# Side-chain chemistry at a nanobody interface with a DUF402 protein

A surface that sets exposed hydrophobic residues beside interleaved acids and bases makes two demands on a binder. The nonpolar part needs to be covered, while a charge brought up to an opposite partner may also land near a like one. The site considered here, on a DUF402 domain-containing protein from Actinomycetes, poses this problem to a 114-residue nanobody. All structures and binding outcomes described are computed predictions, not measurements.

Target sequence, possibly one domain of the protein: MAPPTTTLLRYLYPDGRVQAALPLRMVEAPAGVVAGWLSSGSEIAYWATTEGEDPRAVPLDSRFHQHLTTAQRAWTGGSVLRVIPLAEPWQVLHFWNADGTFAGWYVNLESEKRRDRLGLVAVDWHLDVLISADFEAEWKDEDEAAAAVKTEYLRDEDLDHARRTGEAIMADPRSFIDALGRWDVTHSPAVSEPALTLPVGWDVL

Starting nanobody: QVQLVESGGGLVQVGGSLRLSCVVSGSYFFDADMGWYRQAPGKRREMVADITRGGTTKYAGSVKGRFTISRDNAKKTSYLQMNNVKPEDTGVYYCRLVYYVIYWGQGTQVTVSS

Residues are numbered sequentially along each chain, without an antibody numbering scheme. In the starting model, the nanobody's CDR3 lies against target strands bearing W75, L93, F95 and Y106. CDR2 faces the target's acidic D141, D143 and E144, with basic R56 and R63 nearby, and CDR1 reaches toward target D54, T76 and G77. All mutations are in the nanobody. Each candidate is built on and compared with the baseline, the best design up to that point.

## CDR1 and the strand-facing CDR3

The first candidate is F30Y+Y99F+V101I. In the baseline, F30 rests against target D54 and A57, Y99 grazes target Y106, L130 and K140, and V101 sits on target F95, A103 and G104. The combination is expected to make little difference and is not kept. Y30 only brushes target D54 and R56, F99 remains as loosely engaged as the tyrosine, and I101 still covers target F95 and A103. These conservative changes appear to be tolerated without adding useful contact.

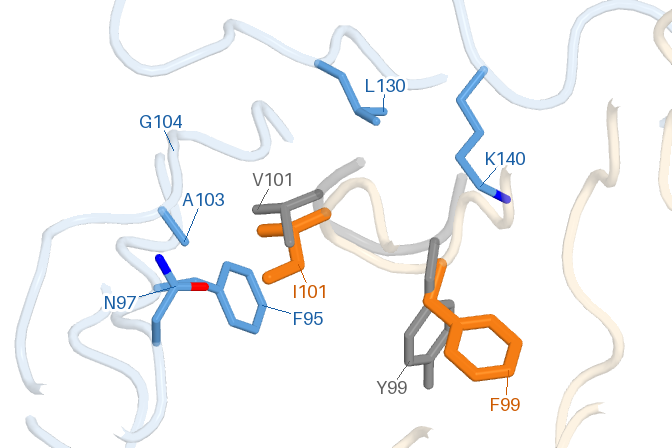
V101I and Y99F near target F95, A103, L130 and K140, with old side chains in gray, new ones in orange and target residues in blue. In every panel, a dashed line is a polar contact in that particular model; a bond that most other predictions lack is treated as absent in the text.

R96W+Y100L alters two CDR3 residues: R96 forms a salt bridge with target E138, and Y100 nestles among target W75, L93, F95 and Y106. This pair is expected to hurt binding severely, and no reliable complex is predicted. Tryptophan cannot replace the ion pair, and leucine offers less surface to the aromatic patch. Either loss could be responsible.

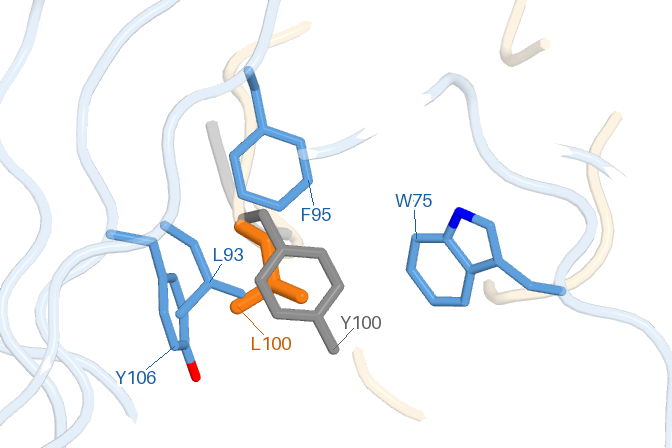
Y100L, overlaid on the baseline pose, among target W75, L93, F95 and Y106.

In S27T+Y28N+T52S, the affected residues are S27, which skims target T76; Y28, which hydrogen-bonds to the backbone of target T76 and G77; and T52 in CDR2, which touches and hydrogen-bonds to target D143. The expected effect is neutral, so the baseline stands. T27 has no persistent partner, and N28 gives up the backbone bonds for a faint contact with target D54. S52 preserves the bond to target D143, while nanobody V98 gains contact with target L130. The Y28 bonds therefore look dispensable, and a small hydroxyl side chain may suffice at position 52.

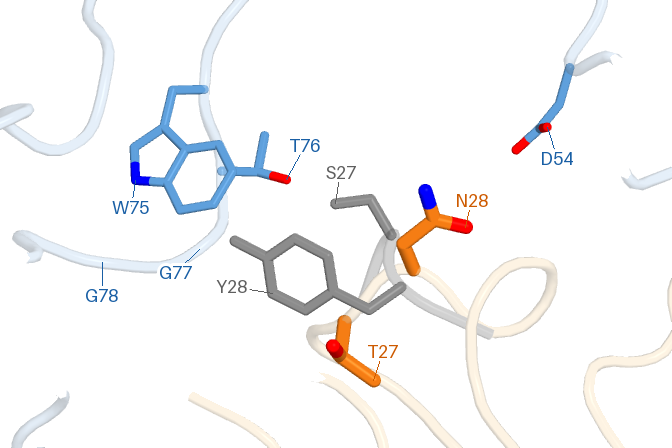
Y28N and S27T beside target D54, W75, T76 and G77.

Y28E+R96Q+Y100F changes the tyrosine bonded to the target backbone, the arginine paired with target E138 and the tyrosine in the aromatic patch. It is expected to hurt greatly, and the nanobody has no dependable modelled position. Glutamine is long and polar but uncharged, making the lost salt bridge a plausible cause. The new acid at position 28 and the missing hydroxyl at position 100 may also contribute.

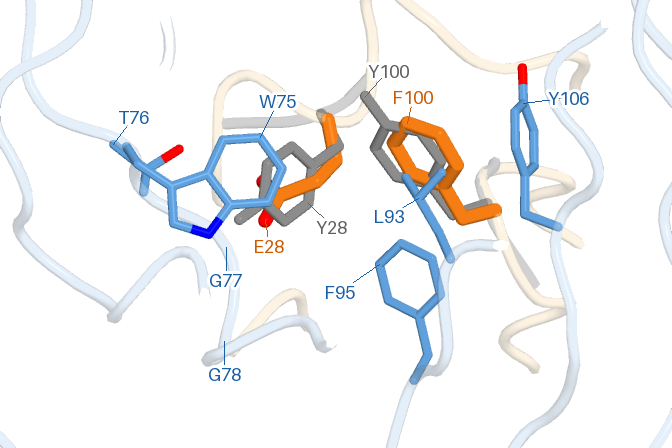
Y100F and Y28E with target W75, T76, G77, L93, F95 and Y106.

D31W replaces a CDR1 aspartate that lies close to the like-charged target D54. Although it removes that apparent repulsion, the mutation is expected to hurt substantially, leaving the binding geometry unresolved. The baseline contacts do not explain this. The indole may be too large for the space, or the aspartate may help to shape the loop.

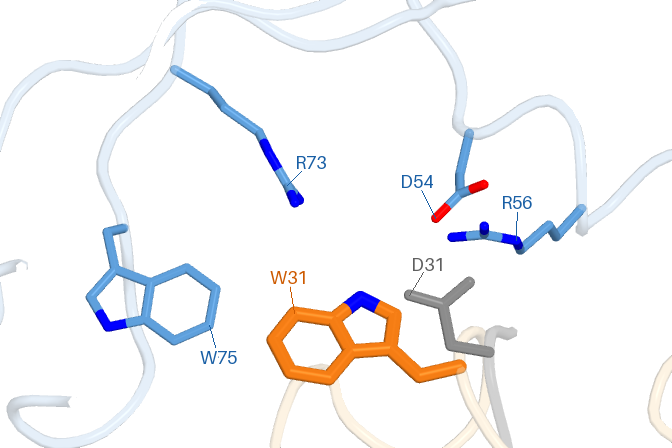
D31W, overlaid on the baseline pose, near target D54, R56, R73 and W75.

## CDR2 and the charged contacts

T57I changes a CDR2 residue that has no lasting contact with the target. It is expected to help binding and becomes the baseline. I57 also stays clear of the target, so the contacts offer no explanation. An indirect effect on the conformation of CDR2 is possible.

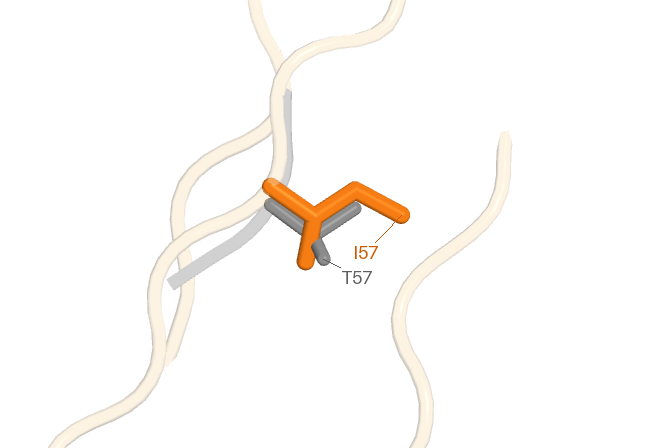
T57I, with no target residue close enough to be drawn.

The next candidate, R53T+G54L+Y100S, involves both sides of the interface. R53 forms salt bridges with target D141 and E144 and leans on target R56, despite the positive charges of target R56, R63 and K140 around it. G54 lightly touches target L60, R63, D143 and E144, and Y100 fills the aromatic patch. The set is expected to hurt badly, and no credible complex emerges. It removes ion pairs, adds bulk at a glycine and strips away a ring all at once, so the damage cannot be assigned to one mutation.

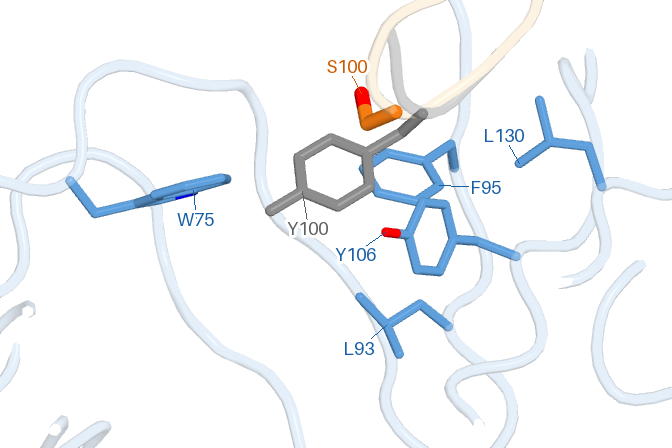
Y100S facing target W75, L93, F95, Y106 and L130.

R96W on its own replaces the CDR3 arginine that pairs with target E138. A large loss of binding is expected, again without a trustworthy pose. This mutation alone is thus enough to account for the outcome of R96W+Y100L, which says little about leucine at position 100. Both candidates with tryptophan and the one with glutamine at position 96 lack the positive charge, consistent with an important salt bridge, although the bulk of tryptophan may add to the cost.

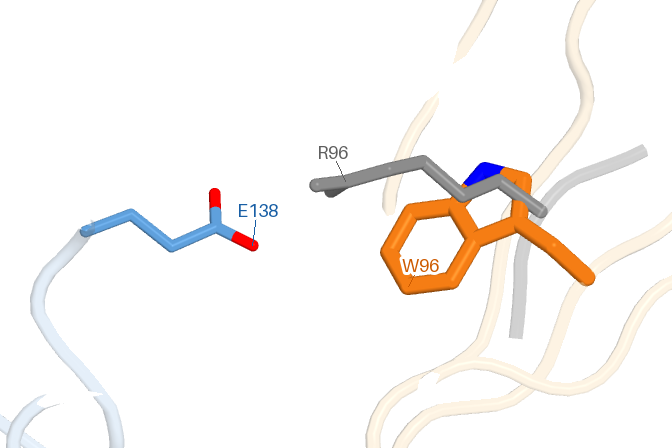
R96W next to target E138.

T52N+I102V modifies T52, bonded to and packed against target D143, and I102, which is in slight contact with target L130 and E138. The pair is expected to hurt. N52 still hydrogen-bonds to target D143, but neither it nor nanobody T56 packs against that aspartate any longer. V102 remains peripheral. The amide may fit this spot less neatly than a small hydroxyl, though the valine could share the blame.

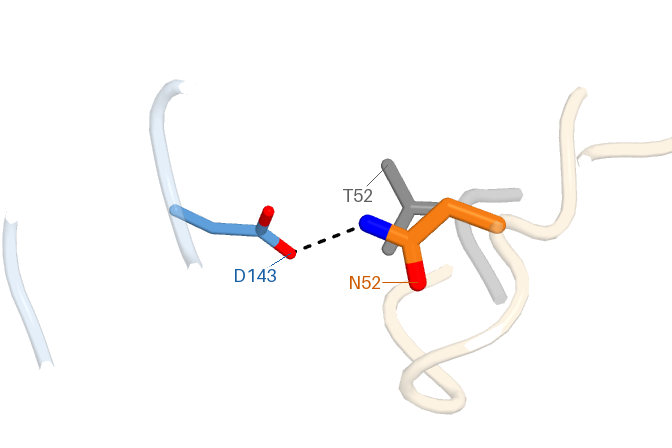
T52N beside target D143.

In F30Y+R53Y+V101L, the outgoing residues are F30, now only brushing target D54; R53, salt-bridged to target D141 and E144; and V101, lying on target F95, A103 and G104. These mutations are expected to hurt binding. Y53 hydrogen-bonds to target D54 and rests on D54 and R56, L101 keeps the valine's partners, and Y30 has none. Elsewhere, nanobody S27, D31 and I102 gain contacts and D31 escapes its like-charge neighbour, while T52 loses its packing on target D143. The likeliest reading is that these gains do not repay the lost salt bridges of R53.

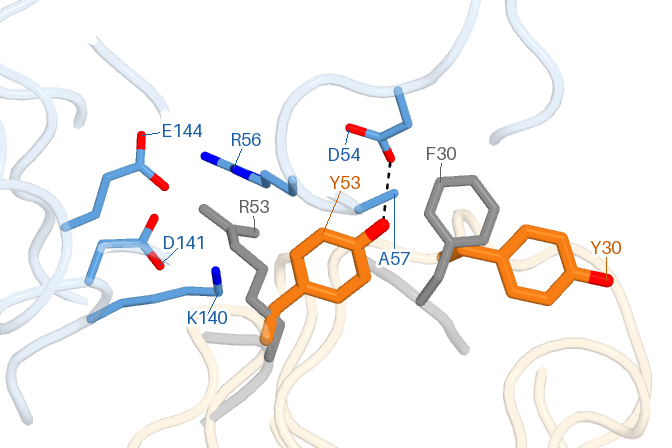
R53Y and F30Y with target D54, R56, A57, K140, D141 and E144.

## The aromatic patch and the D143 contact

Y100W enlarges the ring that lies among target W75, L93, F95 and Y106. Binding is expected to stay about the same, and the tyrosine is retained. W100 touches the same residues, suggesting that the patch accepts either large aromatic side chain but has little more to offer the larger one.

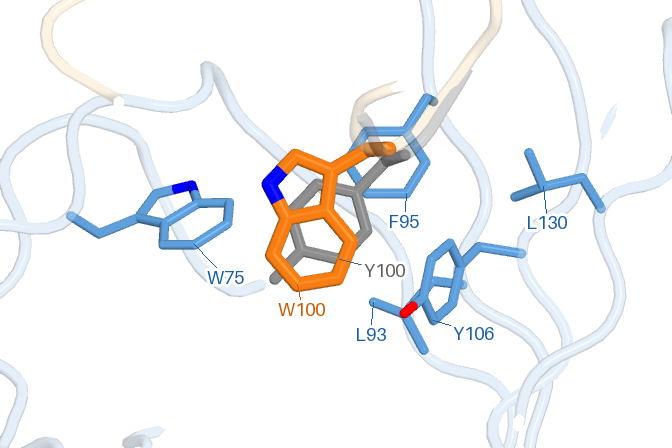
Y100W among target W75, L93, F95, Y106 and L130.

T52F puts a phenyl ring in place of the threonine that hydrogen-bonds to target D143. The mutation is expected to hurt. F52 makes only glancing contact with the aspartate, and nanobody T56 loses both its hydrogen bond and its packing there. Closer contact of nanobody I102 with target L130 and E138 does not compensate. Together with the serine and asparagine variants, this suggests that position 52 needs to be compact as well as able to donate a hydrogen bond.

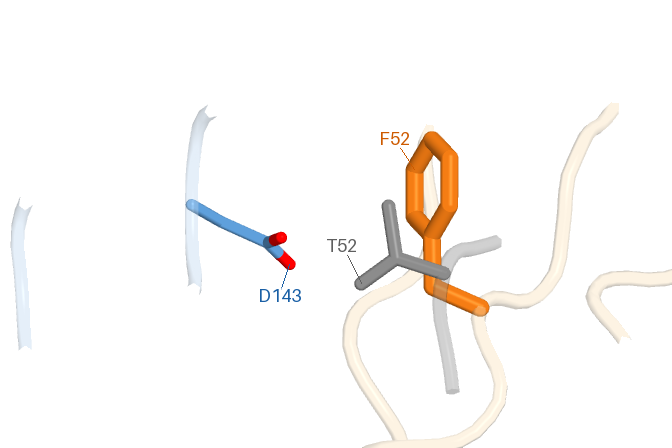
T52F beside target D143.

A32S+Y99W combines a change at A32, which has no regular target partner, with one at Y99, which only grazes target Y106, L130 and K140. This candidate is expected to help, and both mutations enter the baseline. S32 remains out of contact, whereas W99 settles against target G77 and F95. The indole probably reaches surface that tyrosine leaves uncovered, and a target glycine lets a flat ring approach the backbone. A contribution from the serine cannot be excluded.

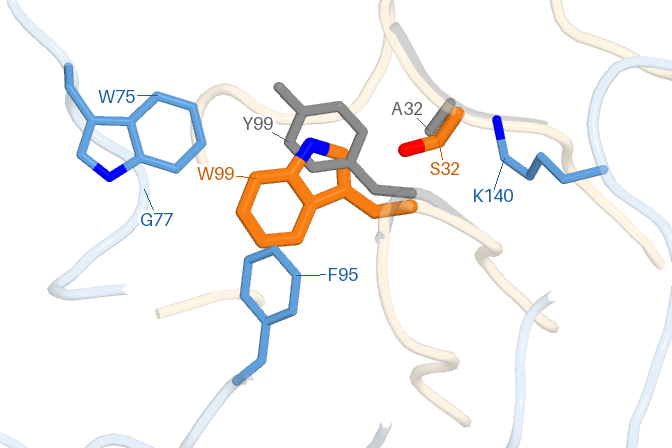
Y99W and A32S with target W75, G77, F95 and K140.

W99F then shrinks the ring lying on target G77 and F95, with S32 left in place. It is expected to hurt, so tryptophan stays. F99 falls back to the weak contacts with target Y106, L130 and K140 seen with tyrosine. This single change supports the inference that position 99 benefits from the reach of the indole, beyond simply being aromatic.

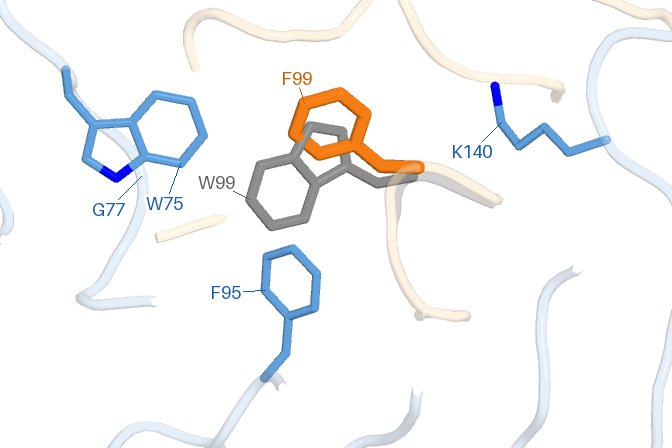
W99F near target W75, G77, F95 and K140.

## Position 54 and the edges of the interface

G54R introduces a long, positive side chain where the nanobody's glycine just touches target L60, D143 and E144. The mutation is expected to hurt strongly. R54 does lie against target L60 and form a salt bridge with target D143, but it also approaches target R63. Nanobody T52 loses its hydrogen bond and packing with target D143, although nanobody D33 is no longer near the like-charged target D141. The new ion pair appears to cost more, in repulsion and displaced contacts, than it provides.

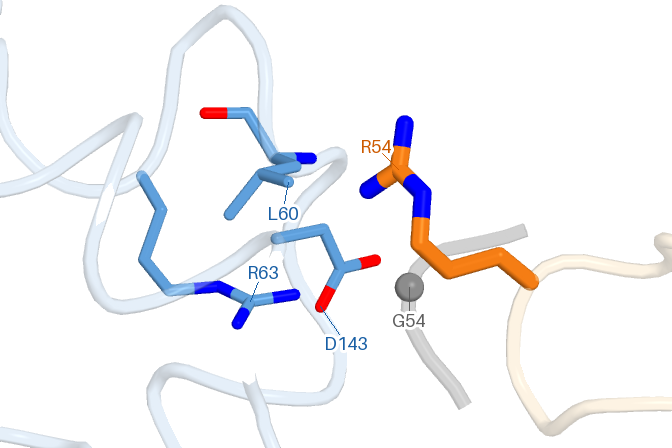
G54R with target L60, R63 and D143.

G54R+V98Q+V101Y places the same arginine at the glycine and also replaces V98, which rests on target K140, and V101, which covers target F95 and A103. It too is expected to hurt severely, and here no convincing arrangement of the two proteins is found. Because G54R alone carries a large penalty, little can be concluded about the polar glutamine or the bulkier tyrosine.

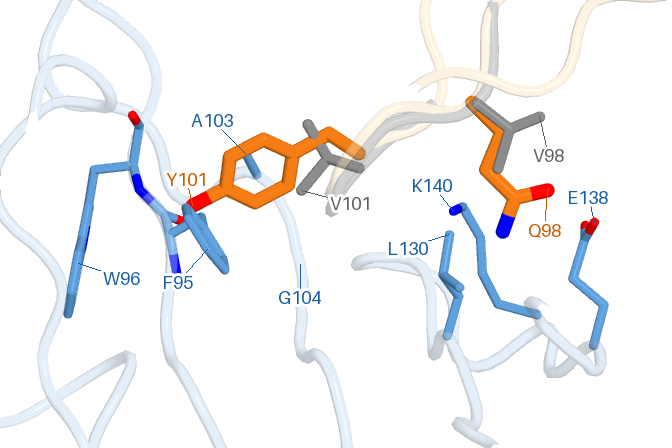
V101Y and V98Q, overlaid on the baseline pose, near target F95, A103, G104, L130, E138 and K140.

Y28I+F30S+G54S removes two CDR1 rings and adds a hydroxyl in CDR2. In this baseline, Y28 only skims target T76 and G77, F30 has no stable contact, and G54 sits loosely by target L60, D143 and E144. The combination is expected to help and is carried forward. S54 fits against target L60 and hydrogen-bonds to both target R63 and E144, while nanobody I102 closes onto target L130. Neither I28 nor S30 engages the target. Serine is the most plausible source of the gain, since a small neutral hydroxyl can accept a bond from arginine and donate one to glutamate, but G54S is not tested alone.

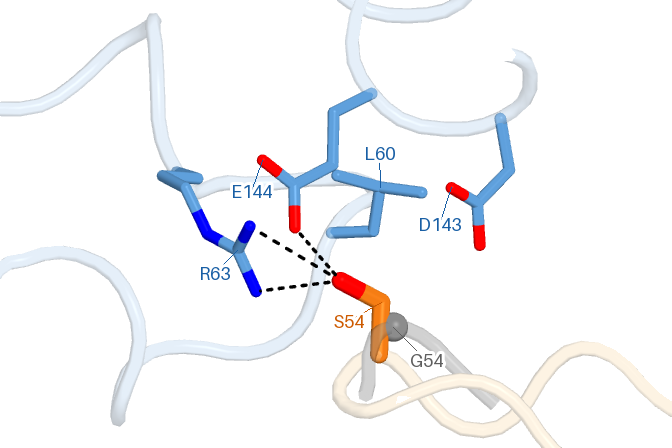
G54S among target L60, R63, D143 and E144.

I102T substitutes a smaller, polar side chain for the isoleucine resting on target L130. No appreciable change in binding is expected, and the baseline keeps isoleucine. T102 only brushes target L130 and E138, while nanobody V101 regains contact with target G104. Packing at position 102 seems to contribute little, or to be easily offset.

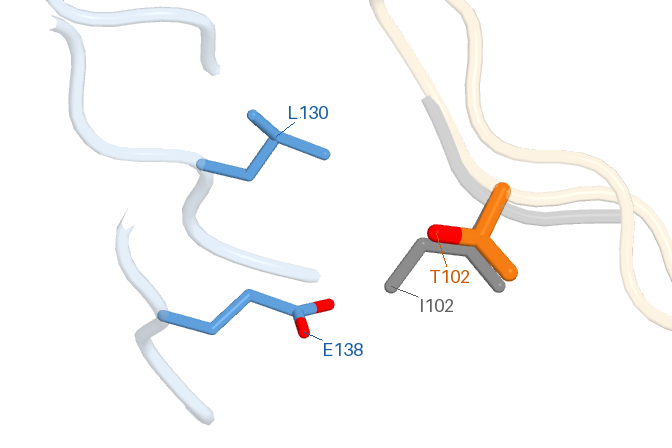
I102T beside target L130 and E138.

## The interface as a whole

The best design carries Y28I+F30S+A32S+G54S+T57I+Y99W. It is expected to bind far better than the starting nanobody, and its interface is predicted with confidence.

Final nanobody: QVQLVESGGGLVQVGGSLRLSCVVSGSIFSDSDMGWYRQAPGKRREMVADITRSGTIKYAGSVKGRFTISRDNAKKTSYLQMNNVKPEDTGVYYCRLVWYVIYWGQGTQVTVSS

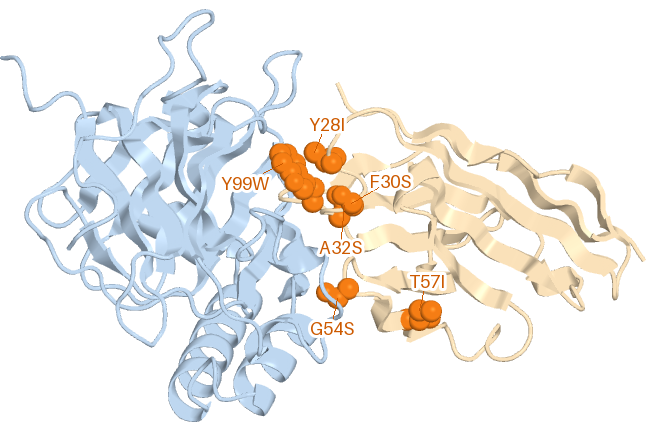
The whole final complex, with the target in pale blue, the nanobody in pale orange and side chains that differ from the start as orange spheres.

On the target's strands, the predictions favor large aromatic side chains from CDR3: tryptophan at position 99 to reach target G77 and F95, and tyrosine or tryptophan at position 100 to cover target W75, L93, F95 and Y106. Valines at positions 98 and 101 flank them, and position 102 is more forgiving. Arginine is favored at position 96, opposite target E138, and, on less direct evidence, at position 53, opposite target D141 and E144.

Around the target's charged helices, the predictions otherwise favor small hydroxyl side chains. Threonines at positions 52 and 56 hold target D143, and serine at position 54 links target R63 and E144. Isoleucine at position 57 is preferred to threonine for reasons the contacts do not reveal, and the rings at positions 28 and 30 appear unnecessary.

The changes to avoid are removing either salt-bridging arginine, putting a bulky ring at position 52 or an arginine at position 54, and replacing D31 with tryptophan. At this site, neither adding a salt bridge nor removing a like-charge pair is by itself enough to improve predicted binding.